# An antibody Fv against Pseudoroseomonas glutathione peroxidase

An aspartate on a strand of Pseudoroseomonas glutathione peroxidase marks the site considered here, pairing its charge with an arginine of the starting antibody Fv. All structures and binding effects described below are computed, not measured.

Target sequence: MSTDTPPDRLSSNPKSPHYDAAAIERGVGVRFKGVEKNNVDEYCVSEGWVRLTLGNSVDRKGNPMTMKLQGTVEPYFRDAG

Starting Fv: VH: EVQLVESGGGLIQPGGSLRLSCAASGLTLSYYDMHWVRQAPGKGLEWVSVLLNDGITHYADSVKGRFTISRNNSKNTLYLQMNSLRAEDTAIYYCARSIIYPFDSWGQGTLVTVSS VL: DIQMTQSPSSVSASVGDRVTITCRASQGISWRLAWYQQKPGKAPQLLIYAAEYLKSGVPPRFSGSGSGTDFTLTITSLQPEDFASYYCQQLVWGTPATFGGGTKVEIK

A model of the two together, with the target as the first chain:
């Protein structure tokens, strides 16, 4: 039986220490509070949060806006069927 | 293996309508953001529309009000309903999926030609 | 919308040459940039994601760099199979996924 699950914490930012190119290229889905989310910038299962990208908004430094939300996080590899 | 296969292209007169289909296998469409991207002959890629996995849609300004993206989950098929077609809509239309990172799965494209 | 300005529009080069292609975003996109290769009559294929990471199977002669608004694709030693068109794309979620105008790399 496979124990193949995504990391506890995963960031799509390549400068983050939680970036994992292999996991990202393999494909990670994220359910947040039971709902599939595609706008996830970063998540942490043990701390119970996701960081979501907010569309056309930018912060004071000109980077895309994000928002951190608390709740149950369930990541999964999309190829695990 | 993930496969996306477009169909429904053809020759149509200006003002006409076509519905493009993108049949998916090896993935569940409703888990992904699904896109249509077009390419006029000899030109670059132009994003057309997205259907987000939660059902929200967005359109390029050039097609807003004329095109409608949708899906049928039981058939695992994405659609693009194109109405009030114009000569500038002539292009190969690709479907593609995205999620955390860029479009890594593309269909082969279907040609739409709009001329008199 | 986020506009992507890509240059040059074409380049004539020989096998073994270094080719550099640039993209500039009209606003900051951080690392949310991809590069695609498209051969005639084929669908685009992903080369680089997150500005600098090669997709599995892409030869190491391809590299990407940049952050914020300015991005570069480099081919360090052009091979016959690299004669193709290349596109950058911004991937800020919830925005129109706009492409650069493309760069056609042709044999000299």
């Amino acid at each position: 039986m496979s124990t193949d699950t995504p990391p506890d914490r995963l960031s799509s930012n390549p400068k983050s220490p939680h970036y994992d190119a292999a996991a990202i290229e393999r494909g990670v889905g994220v359910r947040f509070k039971g709902v599939e989310k595609n706008n996830v910038d970063e998540y942490c299962v043990s701390e119970g949060w996701v960081r979501l990208t907010l569309g056309n908004s930018v912060d004071r430094k000109g980077n895309p806006m994000t928002m951190k939300l608390q709740g149950t996080v369930e990541p999964y590899f999309r190829d695990a069927g | 293996e993930v496969q996306l296969v477009e169909s429904g292209g053809g020759l149509i007169q200006p003002g006409g309508s076509l519905r493009l289909s993108c049949a998916a296998s090896g993935l569940t469409l409703s888990y992904y953001d699904m896109h249509w991207v077009r390419q006029a002959p000899g030109k670059g890629l132009e994003w057309v529309s997205v259907l987000l996995n939660d059902g929200i849609t967005h359109y390029a300004d050039s097609v807003k009000g004329r095109f409608t993206i949708s899906r049928n989950n039981s058939k695992n098929t994405l659609y693009l309903q194109m109405n009030s077609l114009r000569a500038e809509d002539t292009a190969i239309y690709y479907c593609a999926r995205s999620i955390i990172y860029p479009f890594d799965s593309w269909g082969q494209g279907t040609l739409v030609t709009v001329s008199s | 919308d986020i506009q992507m300005t890509q240059s040059p529009s074409s380049v004539s080069a020989s096998v073994g040459d270094r080719v550099t292609i640039t993209c500039r975003a009209s606003q900051g996109i951080s690392w949310r940039l991809a590069w695609y290769q498209q051969k005639p009559g084929k669908a685009p294929q992903l080369l680089i994601y997150a500005a600098e990471y090669l997709k599995s199977g892409v030869p190491p002669r391809f590299s990407g760099s940049g952050s914020g608004t300015d991005f570069t694709l480099t081919i360090t030693s052009l091979q016959p199979e690299d004669f193709a068109s290349y596109y950058c794309q911004q991937l800020v979620w919830g925005t129109p996924a706009t492409f650069g105008g493309g760069t056609k790399v042709e044999i000299k």

Binder residues carry the prefix HC (heavy chain) or LC (light chain), and unprefixed residues belong to the target. Numbering runs sequentially along each chain and follows no antibody scheme. Each candidate derives from, and is compared with, the best design so far, called the parent.

## The light-chain face and its heavy-chain border

The first candidate is LC Ser56Arg/Val92Leu/Trp93Tyr. In the parent, the serine hydrogen-bonds to Glu25, the valine rests on Pro64, and the tryptophan covers Asn38, Asn39 and Thr53. With these changes, the complex is predicted to be less stable. No reliable pose emerges, and the loss cannot be assigned to one change.

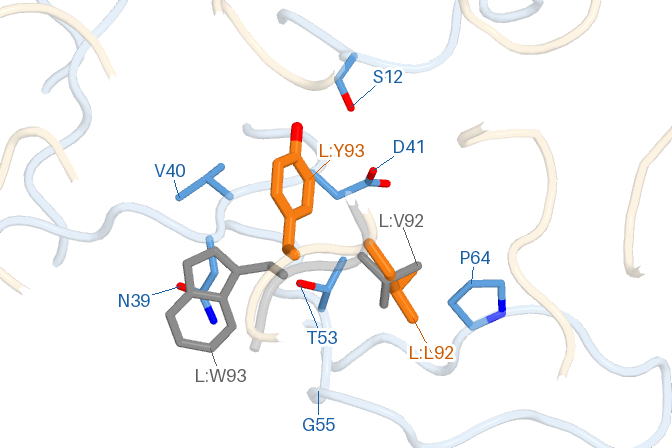
LC Trp93Tyr/Val92Leu near Asn39, Thr53 and Pro64, with old side chains gray, new ones orange and target residues blue. In every panel, a dashed line is a polar contact in that particular model; a bond that most other predictions lack is treated as absent in the text.

HC Tyr31Ser with LC Arg32Gln/Lys55Arg replaces two marginal residues, near Arg78 and Glu25, and the arginine that pairs with Asp41 and lies against Pro64. Modelled binding is greatly diminished. The geometry is uncertain, but neutral glutamine cannot keep the salt bridge, a plausible contributor.

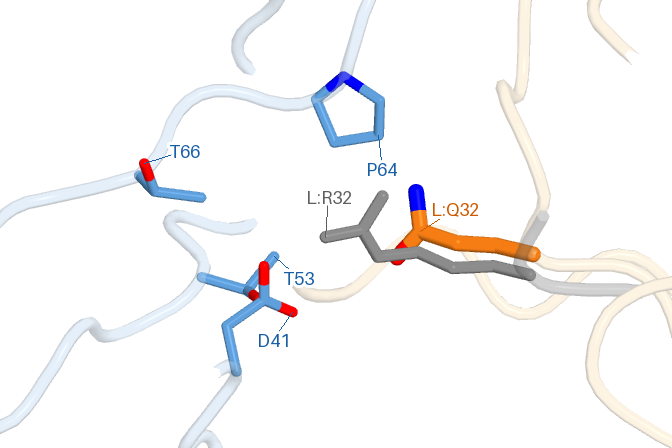
LC Arg32Gln laid onto the parent's pose, beside Asp41 and Pro64.

LC Gly28Ser alters a glycine whose backbone hydrogen-bonds to that of Gly62. Its predicted affinity falls behind the parent's. No dependable structure results, though a side chain may crowd this close approach.

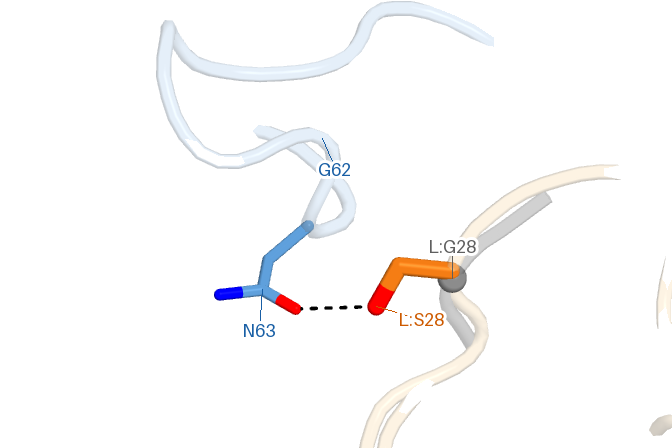
LC Gly28Ser beside Gly62 and Asn63.

LC Gly28Pro changes the same partner of Gly62. Introducing it is expected to lower binding, again without a settled pose. Two such different replacements faring alike suggests that the loop favors glycine's small size or backbone freedom.

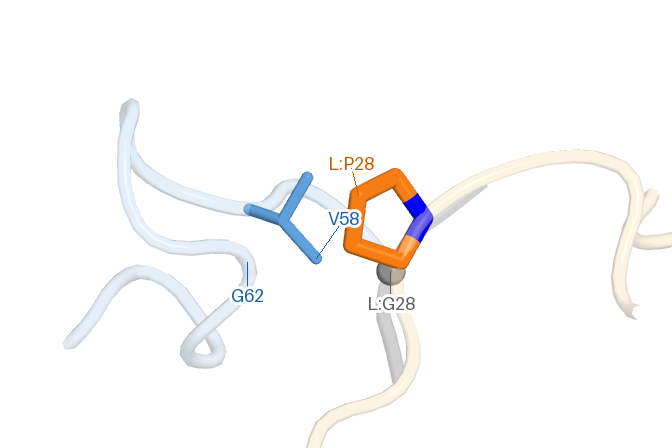
LC Gly28Pro near Val58 and Gly62.

HC Asn53Asp with LC Trp93Ser changes two neighbors of Asn38, one hydrogen-bonded to it and one packed against it. This binder is likely, by computation, to be far looser than the parent. Its contacts are unresolved, and either the lost aromatic surface or the added charge could be responsible.

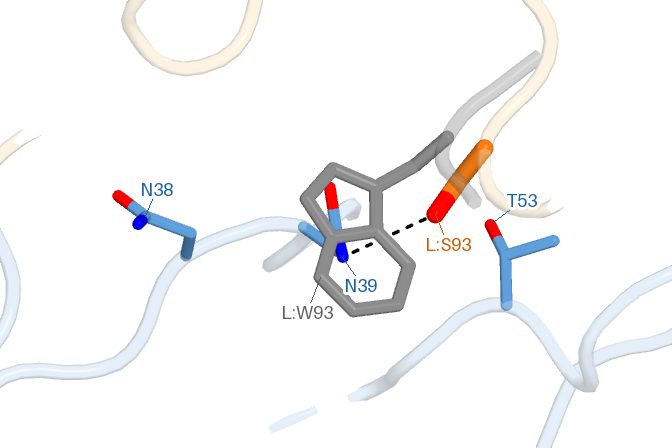
LC Trp93Ser with Asn38, Asn39 and Thr53.

LC Trp31Leu/Arg32Lys/Ser56His replaces the ring lying over Ser12, Asn13 and Pro14, together with the partners of Asp41 and Glu25. If the binder acquires all three, the modelled complex becomes much less stable. There is no trustworthy pose, but keeping a positive charge at LC 32 evidently does not suffice in this combination.

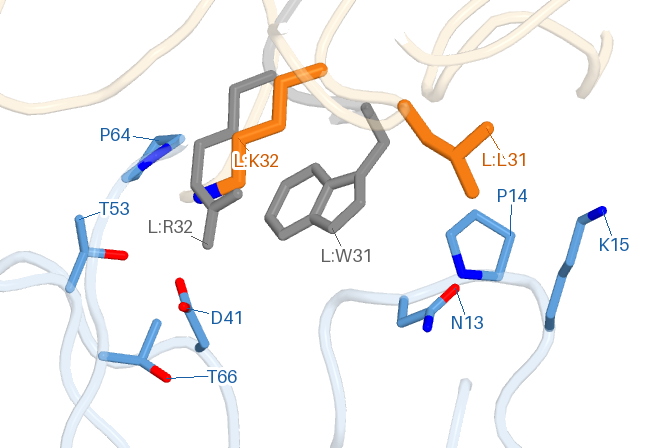
LC Arg32Lys/Trp31Leu near Asn13, Pro14, Asp41 and Pro64.

## The surface around Val40 and Asp41

The next candidate joins HC Ile100Arg to LC Ile29Leu/Trp93Tyr. HC Ile100 contacts Val28, LC Ile29 grazes Pro64, and LC Trp93 covers Asn38, Asn39 and Thr53. Predicted binding is enhanced, and the candidate becomes the parent.

HC Arg100 hydrogen-bonds to Ser12 and the Val40 backbone and leans on Ile24, while LC Tyr93 retains both asparagine contacts and LC Leu29 stays marginal. Light-chain hydrogen bonds to Ala21 and Glu25 are among the contacts lost. Arginine's reach toward polar groups may explain the gain, although no change is isolated.

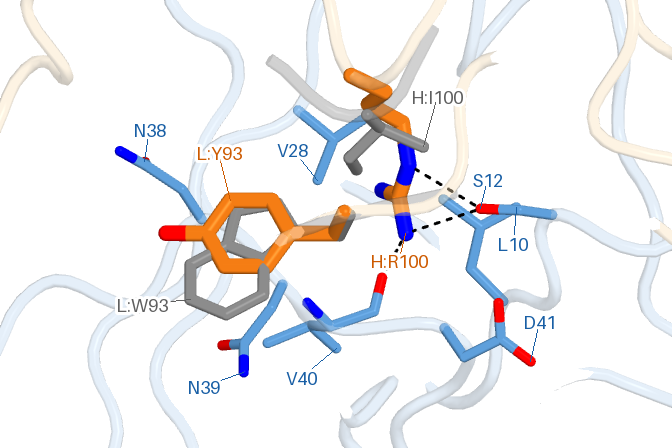
LC Trp93Tyr and HC Ile100Arg among Ser12, Val28, Asn38, Asn39 and Val40.

LC Arg32Leu alone replaces the residue that meets Asp41 and Pro64. Its computed affinity comes out far behind. Although no pose is secure, this single change suggests that a hydrophobic side chain cannot stand in for arginine's charged, hydrogen-bonding tip.

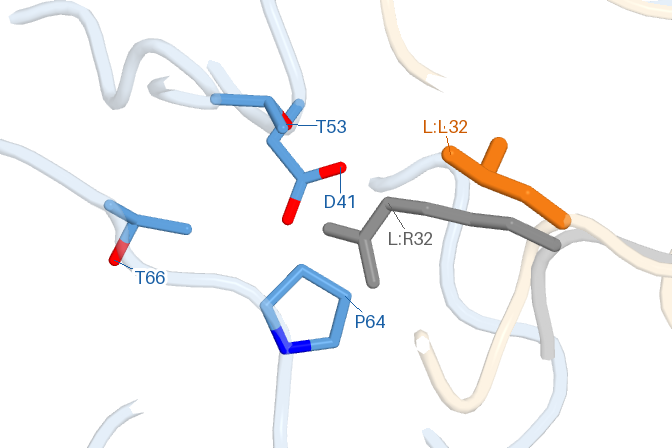
LC Arg32Leu laid onto the parent's pose, with Asp41, Thr53 and Pro64.

## The Arg78 flank and the loops at Asn38 and Pro64

HC Tyr31Asn exchanges a ring that only brushes Arg78. Introducing it is predicted to raise binding, and it is carried forward. The asparagine's backbone hydrogen-bonds to Arg78 and HC Ile99 gains contact with Gly27, although the salt bridge from LC Glu52 to Lys15 lapses. A smaller residue may let the loop settle closer to Arg78.

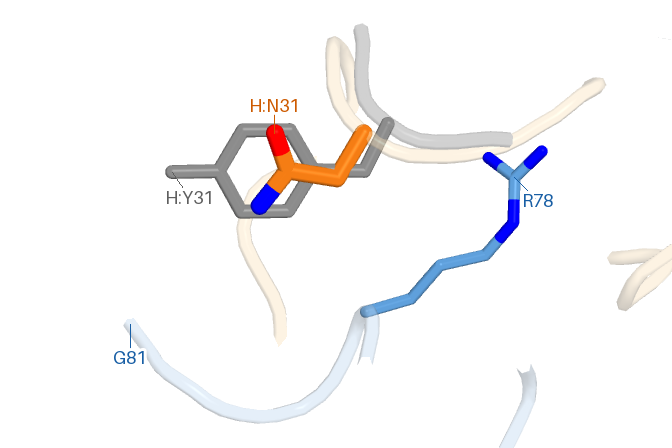
HC Tyr31Asn beside Arg78 and Gly81.

LC Leu29Tyr enlarges a residue that scarcely reaches Pro64. The prediction is a far looser binder, with no clear pose. This position usually points into the antibody's own fold, so a bulky ring may distort the loop.

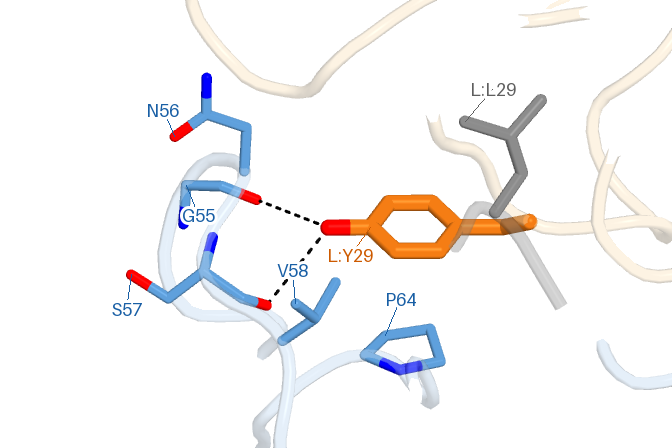
LC Leu29Tyr near Asn56, Val58 and Pro64.

HC Leu52Phe with LC Leu29Ile changes residues in glancing contact with Asn38 and Pro64, respectively. With both in place, the complex is expected to be more stable, and it becomes the parent. HC Phe52 packs against Asn38 and LC Tyr93 reaches Thr53, while LC Gly28 loses its bond to Gly62. The flat ring plausibly suits the asparagine's amide, but the restored LC Ile29, though still peripheral, may also contribute.

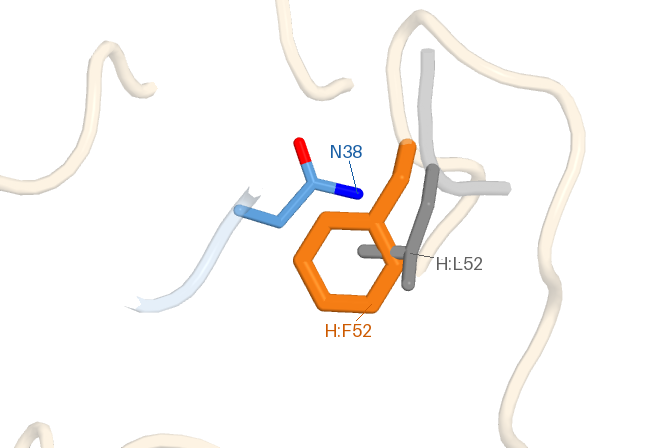
HC Leu52Phe beside Asn38.

LC Val92Phe puts a ring where valine rests on Pro64. The mutant's predicted binding is sharply diminished. Its placement is uncertain, but the space probably cannot hold so large a side chain.

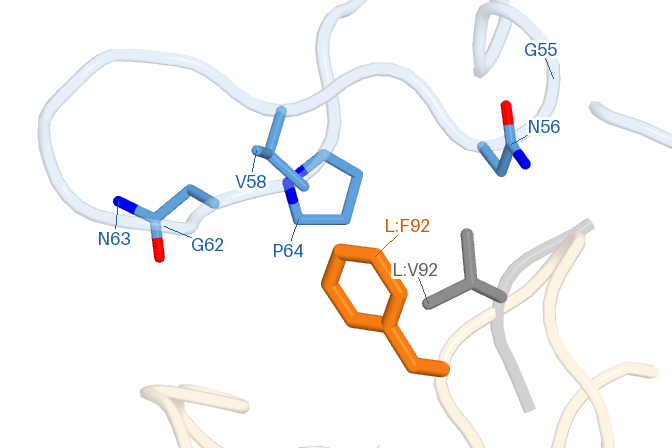
LC Val92Phe near Gly55, Asn56 and Pro64.

HC Arg100Gln comes next, with LC Arg32Asn/Tyr93Ser. In this parent HC Arg100 has no persistent contact, LC Arg32 engages Asp41, Thr53 and Pro64, and LC Tyr93 covers Asn38, Asn39 and Thr53. Computed affinity trails the parent's by a wide margin. HC Gln100 only skims Val28 and Val40, LC Asn32 forms no salt bridge, and LC Ser93 keeps only Thr53, now with a hydrogen bond. The light-chain losses are the likeliest cause.

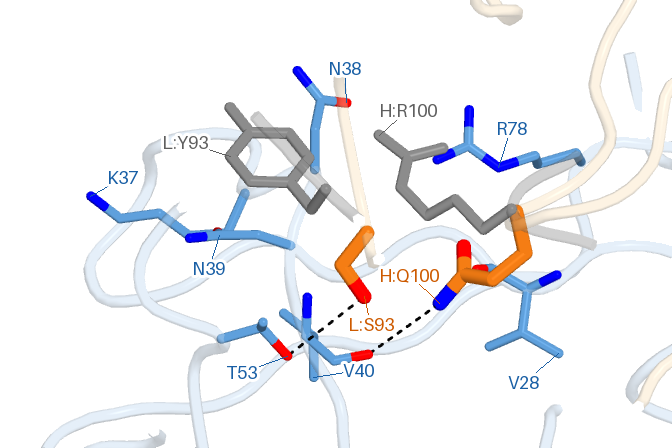
HC Arg100Gln and LC Tyr93Ser with Val28, Asn38, Val40 and Thr53.

## The Pro14 loop and adjoining helix

LC Trp31Leu/Thr95Ser shrinks the residue spanning Ser12 to Pro14 and the one touching Asn56. Introducing the pair is expected to lower binding greatly, and no reliable structure results. Both candidates containing LC Trp31Leu fare poorly, suggesting that the broad indole matters, although neither tests it alone.

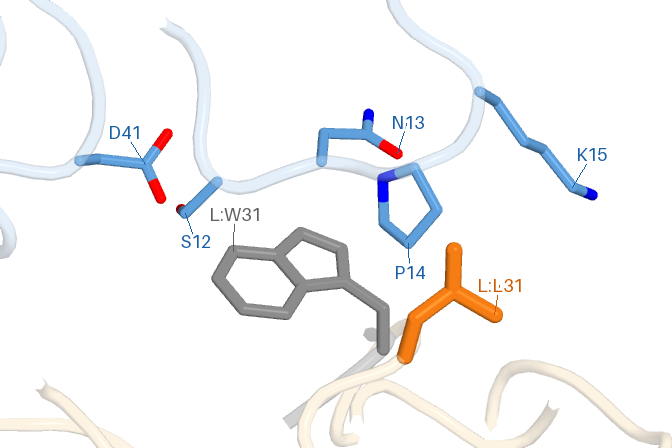
LC Trp31Leu beside Ser12, Asn13 and Pro14.

LC Tyr53Ser removes a ring that lies on Pro14 and Tyr19 and hydrogen-bonds to the Pro14 backbone. The binder is predicted to be tighter, and the change is kept. Serine hydrogen-bonds to Tyr19, against which LC Ala50 now packs, while contacts from LC Ser30 to Asn63 and LC Val92 to Pro64 disappear. The smaller side chain may allow a closer fit at Tyr19.

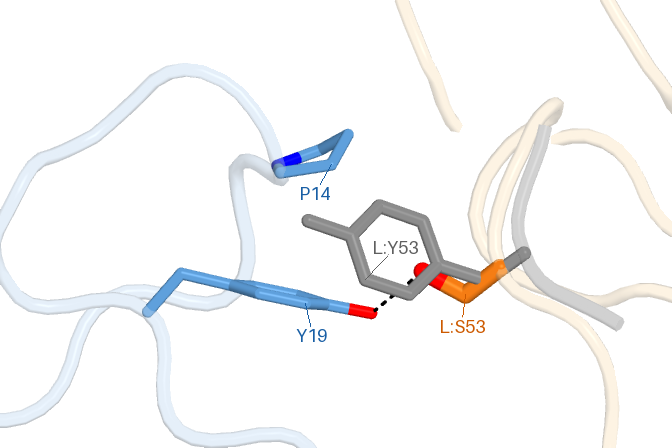
LC Tyr53Ser with Pro14 and Tyr19.

HC Tyr101Leu replaces a residue that both touches and hydrogen-bonds to Ser12. With leucine, the modelled complex is about as stable as before, so the parent stands. A new hydrophobic contact with Ile24 perhaps offsets the loss at Ser12.

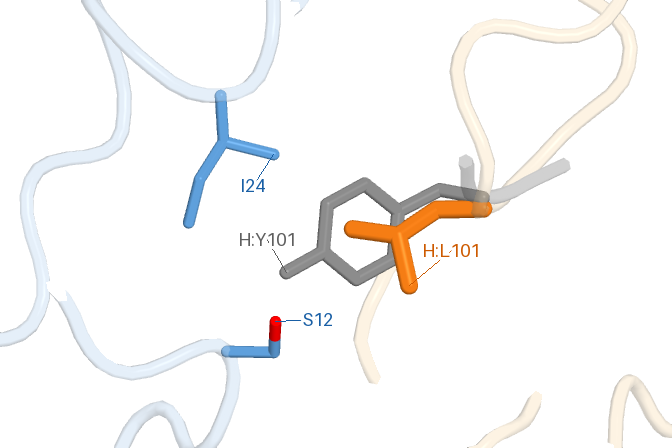
HC Tyr101Leu with Ser12 and Ile24.

## The acidic residues Glu36 and Asp41

HC Asn53Asp is combined with LC Gln27Asn/Arg32Tyr. HC Asn53 hydrogen-bonds to Glu36 and Tyr76, LC Gln27 grazes Asn56 and Val58, and LC Arg32 holds Asp41, Thr53 and Pro64. Predicted affinity comes out behind the parent's.

HC Asp53 gains a salt bridge to Arg78 but sits near the like charge of Glu36. LC Tyr32 hydrogen-bonds to Ser12 and Asp41 without pairing charges, and LC Asn27 remains marginal. Poorer electrostatics at both acids may outweigh the new bonds.

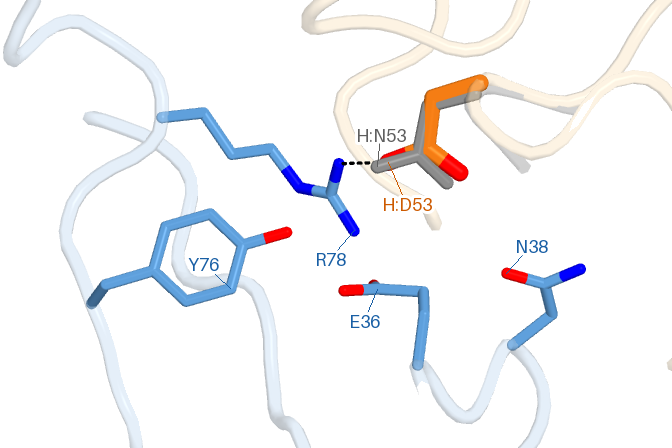
HC Asn53Asp among Glu36, Asn38, Tyr76 and Arg78.

## The interface as a whole

The best design carries HC Tyr31Asn/Leu52Phe/Ile100Arg and LC Tyr53Ser/Trp93Tyr, and its predicted binding is far stronger than that of the starting Fv.

Final Fv: VH: EVQLVESGGGLIQPGGSLRLSCAASGLTLSNYDMHWVRQAPGKGLEWVSVLFNDGITHYADSVKGRFTISRNNSKNTLYLQMNSLRAEDTAIYYCARSIRYPFDSWGQGTLVTVSS VL: DIQMTQSPSSVSASVGDRVTITCRASQGISWRLAWYQQKPGKAPQLLIYAAESLKSGVPPRFSGSGSGTDFTLTITSLQPEDFASYYCQQLVYGTPATFGGGTKVEIK

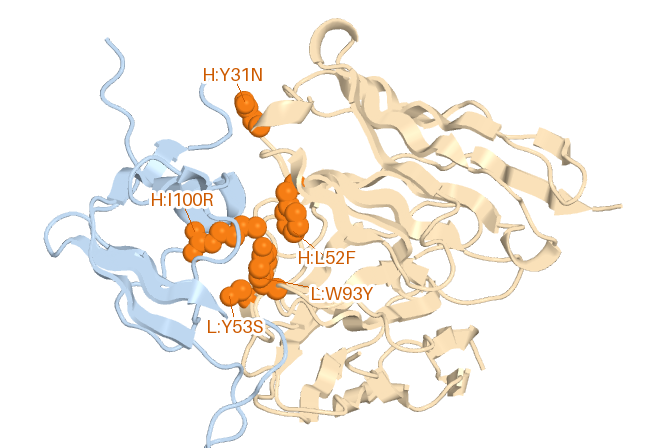
The final complex, with the target pale blue, the binder pale orange and side chains that differ from the start as orange spheres.

The predictions most consistently favor arginine at LC 32, opposite Asp41, since every candidate replacing it falls behind. They also favor aromatic faces on the target's loops: tryptophan at LC 31 over Ser12 to Pro14, and tyrosine at LC 93 and phenylalanine at HC 52 around Asn38. These aromatic preferences, like that for arginine at HC 100 near the Val40 backbone, rest on combined changes.

At the margins, the predictions favor compact polar residues, namely asparagine at HC 31 for Arg78, serine at LC 53 for Tyr19 and, less certainly, asparagine at HC 53 for Glu36 and serine at LC 56 for Glu25. HC 101 accepts either tyrosine or leucine. The predictions argue against replacing LC Gly28 and against large rings at LC 29 or LC 92, and more tentatively against serine at LC 93 or a negative charge beside Glu36.